Side-chain swaps in a minibinder against a carboxypeptidase regulatory-like domain-containing protein

A methionine on a loop, offering a flexible nonpolar side chain, marked the site examined on the target, a carboxypeptidase regulatory-like domain-containing protein from Planctomycetaceae. All structures and binding effects described here came from computation, not measurement.

Target sequence: MNSFIRPRLAGAVLLALFISAGCGGKSEDLPETVAVSGVVTYKGNPVPEATIMLYPVQGRKPASGRSDAEGKFTLTTFNKDDGALPGEHQVTVNAFQSTPEGVSMKSSIPTKYSNPSSSPLKVTVSETEPELKLELTD

Starting binder, 83 residues: SLMDEIMDTLEYVVNKDNLTPKEMKRAHRRLQRLLKKLKRIAKKTKDKELIKELKDFYKSKRFLLAYGLFIQLYNYYKMLYGN

In silico complex, binder last:
């Protein structure tokens, strides 16, 4: 039950995209965000240069970030490193790399994490939990 | 160049705040066509400088990160609106 609420709230992401076109986008009018950082690992190893998305269950604007060489990331919603809207989020992660042949790409992590329909990752953004630990498995 | 067109397609989507489902679908179709064309060129060419340029493109941080974010957005739109 709870895992499927996220698809029904996908209209919030679409609504956030439409709102940015129709209403003011000035930073003083933006919803309050919570600064968020984290680390992403796969089988205990950091995942460098990953893209991380947080899709709020209630709210209209996803947060995004990318991990560094140590798997550490910060999130941006409206202004650089302002974090994410408070509350529950569905999480997706992609980490693509070139193949040994050099002219194509492959995922360095299980592809289930790249799709909100299949990703098992769910986090709650709050001021009391400033760091997210995204521990990816097979 | 074809690589520039790919980057333009990716970055248009990832930077746009009001992307519609139709725009996402069209961008995905364009990306698929451009990547297929680039792959065909990579398989056929004997130009060693072009081959090096293609390899550098596919391993570039800019391309891989934009591609990853594009795929996340595409999968999200597909979940919301179907194919």
């Amino acid at each position: 039950m709870n895992s499927f609420i996220r698809p029904r709230l996908a209209g919030a992401v679409l609504l956030a995209l439409f709102i940015s076109a129709g209403c003011g986008g000035k930073s003083e009018d933006l919803p309050e965000t919570v600064a968020v950082s984290g680390v992403v690992t796969y089988k205990g190893n950091p995942v460098p240069e990953a893209t991380i998305m947080l899709y709020p269950v209630q709210g209209r604007k996803p947060a995004s970030g990318r991990s560094d060489a140590e798997g550490k990331f910060t999130l941006t919603t409206f202004n650089k490193d302002d974090g994410a809207l408070p509350g529950e989020h569905q999480v997706t992660v992609n980490a693509f790399q070139s193949t040994p042949e050099g002219v194509s790409m492959k995922s360095s992590i299980p592809t289930k994490y790249s799709n909100p329909s299949s990703s098992p990752l769910k986090v709650t953004v709050s001021e009391t939990e400033p760091e997210l630990k995204l521990e990816l498995t097979d | 160049s074809l690589m520039d067109e790919i980057m333009d397609t990716l970055e248009y989507v990832v930077n746009k705040d009001n992307l519609t489902p139709k725009e996402m679908k069209r961008a995905h179709r364009r990306l698929q066509r451009l990547l297929k064309k680039l792959k065909r060129i990579a398989k056929k060419t004997k130009d060693k400088e072009l081959i090096k340029e293609l390899k550098d493109f596919y391993k570039s941080k800019r391309f891989l990160l934009a591609y990853g974010l594009f795929i996340q957005l595409y999968n999200y739109y597909k979940m919301l609106y179907g194919n």

Binder helices 2 and 3 met the target loop carrying that methionine, M105, while helix 4 lay across the neighbouring strands. Each candidate was built on and compared with the baseline, the best design up to that point.

1. After Y58→F in helix 3 and L65→A in helix 4, predicted affinity was far higher. Position 58 lost its hydroxyl but stayed against target V103, S104 and M105, and the shortened residue 65 still touched target R66. The pose shifted, bringing binder I71 onto target F96 and ending the packing of binder Q72 against target T51. This candidate could not separate the swaps, and both entered the baseline.

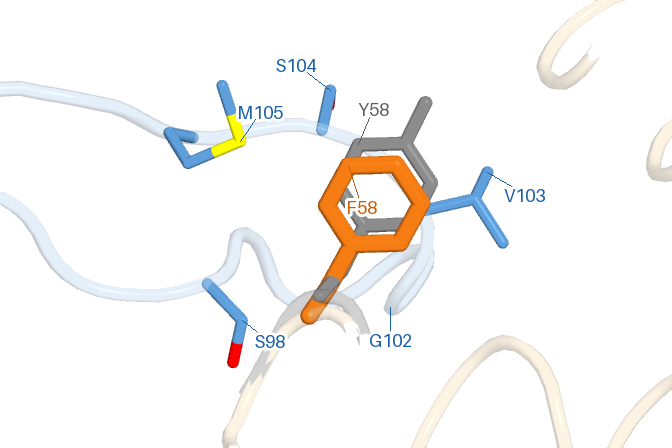
Y58→F, with the old side chain in gray, the new in orange, and target residues including V103, S104 and M105 in blue. Throughout, dashed lines are the polar contacts of just the one model drawn; the text goes by what most predictions agree on, which may be fewer bonds.

2. According to the prediction, K55→N in helix 3 made the binder worse at holding the target. Lysine had rested against target G102, whereas asparagine hydrogen-bonded to the backbone of target V103. The new bond apparently did not make up for losing the longer side chain.

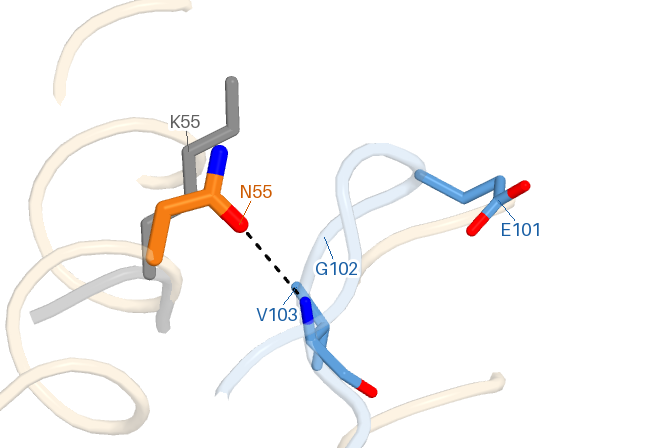
K55→N beside target E101, G102 and V103.

3. The F58→Y candidate was predicted to perform on par with the baseline, and phenylalanine stayed. Despite a shift in pose, either ring covered target V103, S104 and M105. The hydroxyl thus seemed unimportant, pointing to L65→A as the source of the gain in candidate 1.

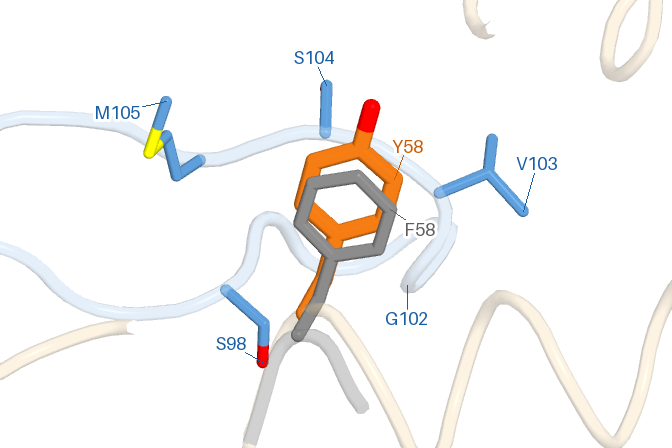
F58→Y beside target V103, S104 and M105.

4. After Q72→Y in helix 4, computed affinity was far lower. Glutamine had hydrogen-bonded to target T92 and the T51 backbone while lying against target M53, T92 and N94. The variant could not be placed reliably, so crowding by the rigid ring remained only a plausible explanation.

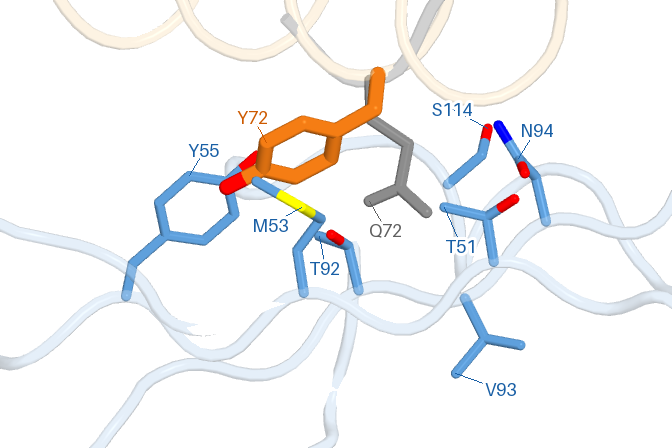
Q72→Y, laid onto the baseline pose, near target T51, M53, T92 and N94.

5. The A65→E swap weakened the binder's predicted hold. Glutamate kept alanine's contact with target R66 and added a salt bridge to it, but sat close to the like charge of target E49. Binder L69 and Q72 also lost their packing against target M53 and T92, respectively. Repulsion or added bulk probably outweighed the salt bridge.

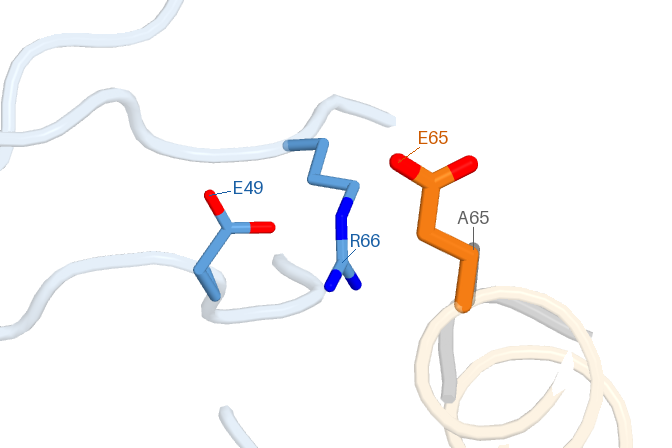
A65→E with target E49 and R66.

6. The Q72→F candidate performed far worse than the baseline in the model. Glutamine's hydrogen bonds gave way to ring contacts with target L15, M53 and Y55, the binder moved, and its L69 left target M53. As with tyrosine, the ring seemed too large for helix 4 to sit well on the strands.

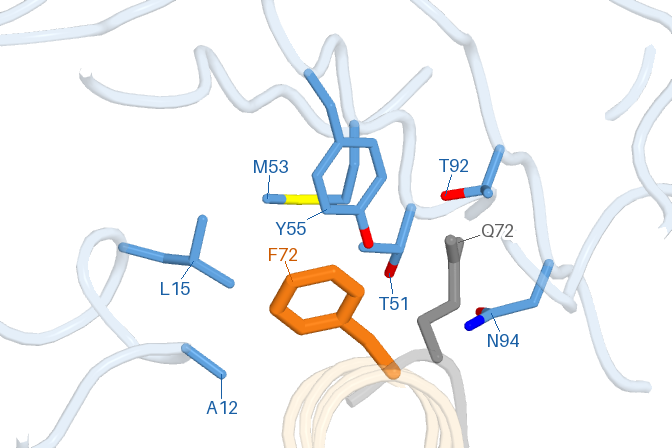
Q72→F among target L15, M53, Y55 and T92.

7. After G68→Y in helix 4, predicted affinity fell sharply. The glycine backbone had hydrogen-bonded to target N94, an approach that presumably left little room for a large side chain. No trustworthy pose emerged for the variant.

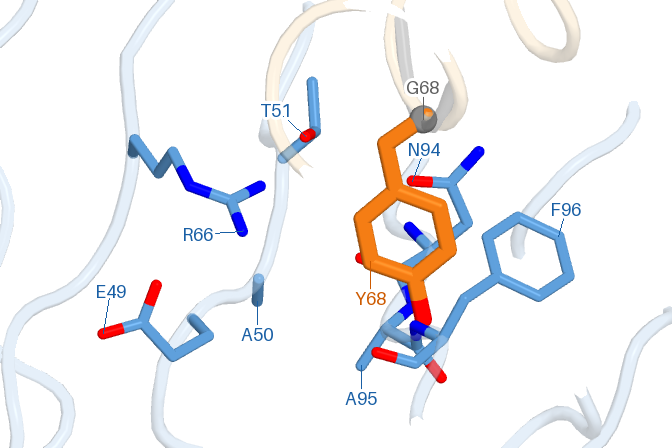
G68→Y, laid onto the baseline pose, near target T51, N94 and F96.

8. According to the prediction, A65→W made the binder worse at holding the target. Tryptophan retained the contact with target R66 and both touched and hydrogen-bonded to target E49. In the shifted pose, binder K39 reached target S104, binder K61 formed a salt bridge with target E49, and binder Q72 leaned on target T51 in place of T92. Since alanine had also outdone glutamate and apparently leucine, small size seemed to matter more than added contacts.

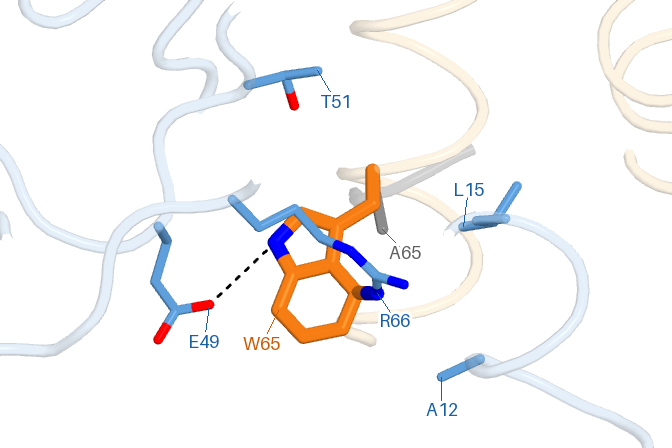
A65→W near target E49, T51 and R66.

9. The candidate combining F63→H and N75→T, both in helix 4, was predicted to perform far worse than the baseline. Phenylalanine had lain against target M105, and asparagine had hydrogen-bonded to the target S114 backbone and touched target N115. With no dependable pose and neither swap tested alone, the loss could not be assigned to either.

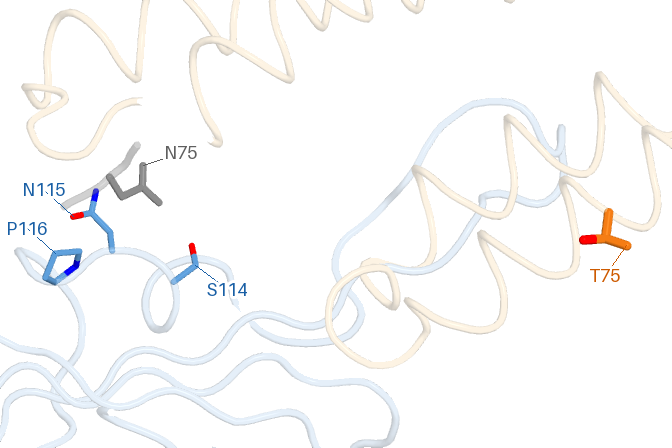
N75→T, laid onto the baseline pose, beside target S114, N115 and P116.

10. After F58→D, modelled affinity was far lower. Aspartate hydrogen-bonded to target S98 and the V103 backbone and touched G102 and V103, but gave up the ring's contacts with S104 and M105. The pose changed, and binder A42 lost target V103. Polar bonds appeared a poor substitute for nonpolar cover on this loop.

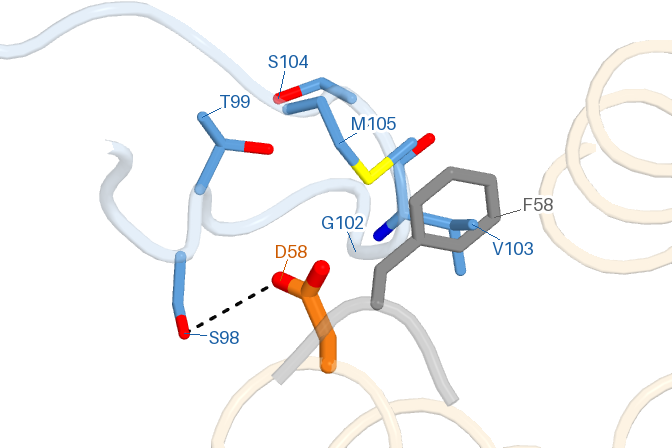
F58→D near target S98, G102, V103 and M105.

11. The Q72→G swap strengthened the binder's predicted hold. Glutamine's contacts disappeared, and the glycine backbone hydrogen-bonded to target Y55. As the binder resettled, its L73, N75 and Y76 gained contacts with target M53, P116 and P62, respectively. Removing the side chain probably let helix 4 lie closer, consistent with the cost of rings here. G72 joined the baseline.

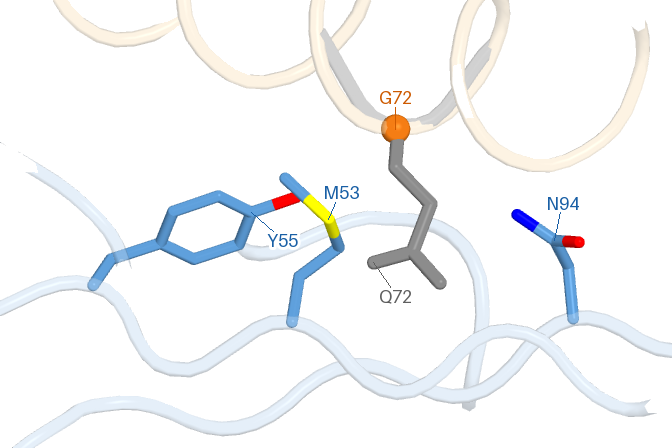
Q72→G, with the old binder laid onto the new pose, near target M53, Y55 and N94.

12. The N15→M candidate performed on par with the baseline in the model and was not kept. Neither residue at this helix 1 position touched the target consistently.

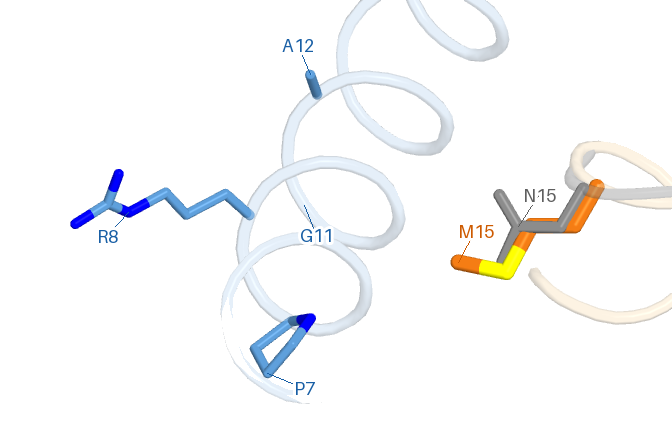
N15→M with target P7, R8, G11 and A12.

13. After Y67→F and Y76→T in helix 4, predicted affinity was lower. Position 67 still lay against target F96 and M105. Threonine at 76 kept contact with target Y55 and hydrogen-bonded to it, but lost target P62, while binder F58 left target S104 as the pose shifted. Loss of the ring at 76 was a possible cause, although neither swap was isolated.

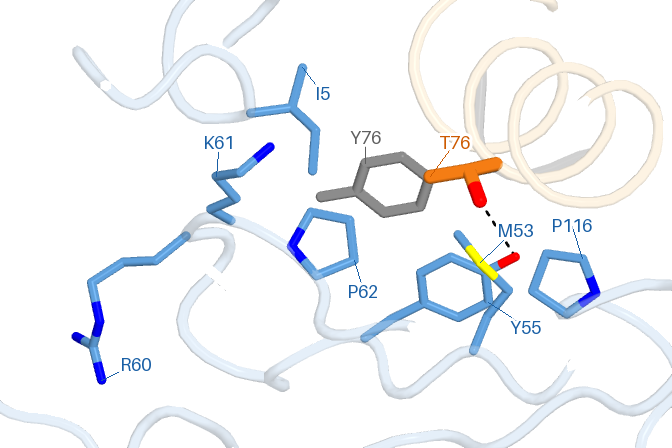
Y76→T near target Y55, R60 and P62.

14. According to the prediction, R62→Q in helix 4 made the binder no better or worse at holding the target. Arginine had no stable contact, whereas glutamine touched target R8. The pose shifted, and binder S1, M3 and D4 met target F4, I5 and R6. These contacts with the target's N-terminus brought no evident benefit, and R62 stayed.

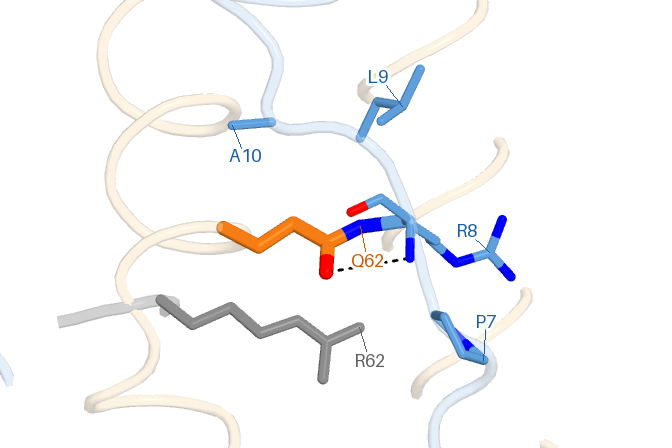
R62→Q beside target P7, R8, L9 and A10.

15. The candidate carrying K55→R and N75→L was predicted to roughly match the baseline and was not kept. Arginine only grazed target P100, replacing lysine's contact with G102. Leucine touched target N115, giving up asparagine's S114 backbone bond and P116 contact. Binder F58 also lost target S104, and binder Y76 lost target P62. The contacts did not explain why the outcome held level.

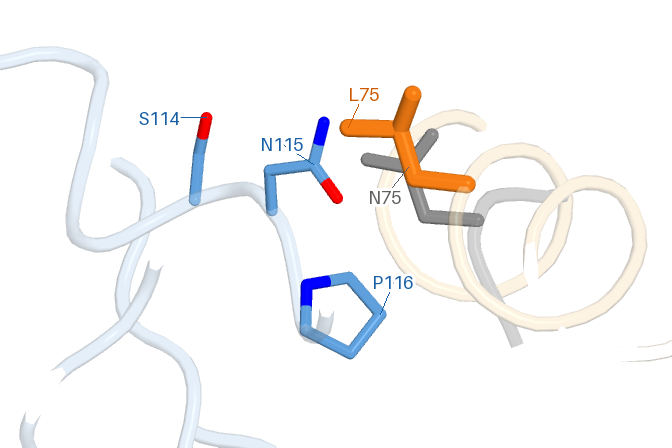
N75→L beside target S114, N115 and P116.

16. After V14→I in helix 1 and Y76→W, computed affinity was about the same, and neither swap was kept. Position 14 had no lasting target contact in either form. Tryptophan preserved tyrosine's contacts with target Y55 and P62 and extended to target R60 and K61, suggesting that either ring could serve.

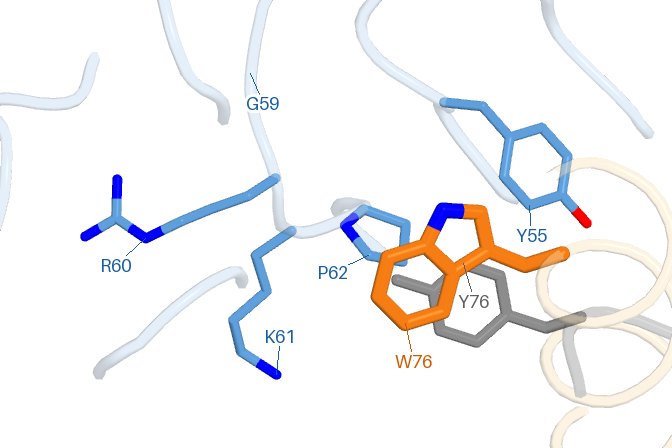
Y76→W among target Y55, R60, K61 and P62.

The best design overall was candidate 11, which carried Y58→F, L65→A and Q72→G. It was predicted to bind far better than the start, with a confidently modelled interface.

Final sequence: SLMDEIMDTLEYVVNKDNLTPKEMKRAHRRLQRLLKKLKRIAKKTKDKELIKELKDFFKSKRFLAAYGLFIGLYNYYKMLYGN

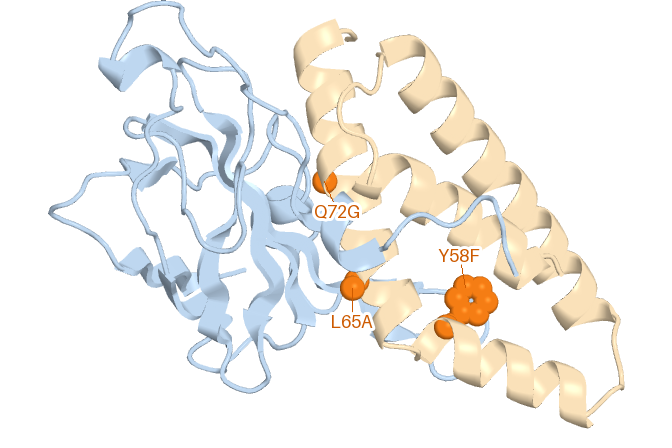
The final complex, with the target in pale blue, the binder in pale orange, and side chains differing from the start as orange spheres.

The predictions favored small residues where helix 4 crossed the target's strands: binder A65 against target R66, and binder G68 and G72 making backbone hydrogen bonds to target N94 and Y55. Nonpolar side chains surrounded them, with binder L69 and L73 on target M53, binder Y67 and I71 on target F96, and binder F63 on target M105, although none was tested alone.

The predictions also favored phenylalanine or tyrosine at binder position 58, over the target's V103 to M105 loop, and lysine over asparagine at binder position 55. Paired swaps suggested, less firmly, that binder position 76 suited a large ring against target Y55 and P62. The changes to avoid in the binder were bulk at 65, aromatic rings at 68 or 72, aspartate at 58, and the combination of F63→H and N75→T. Added hydrogen bonds or salt bridges did not appear to compensate for a poorer fit.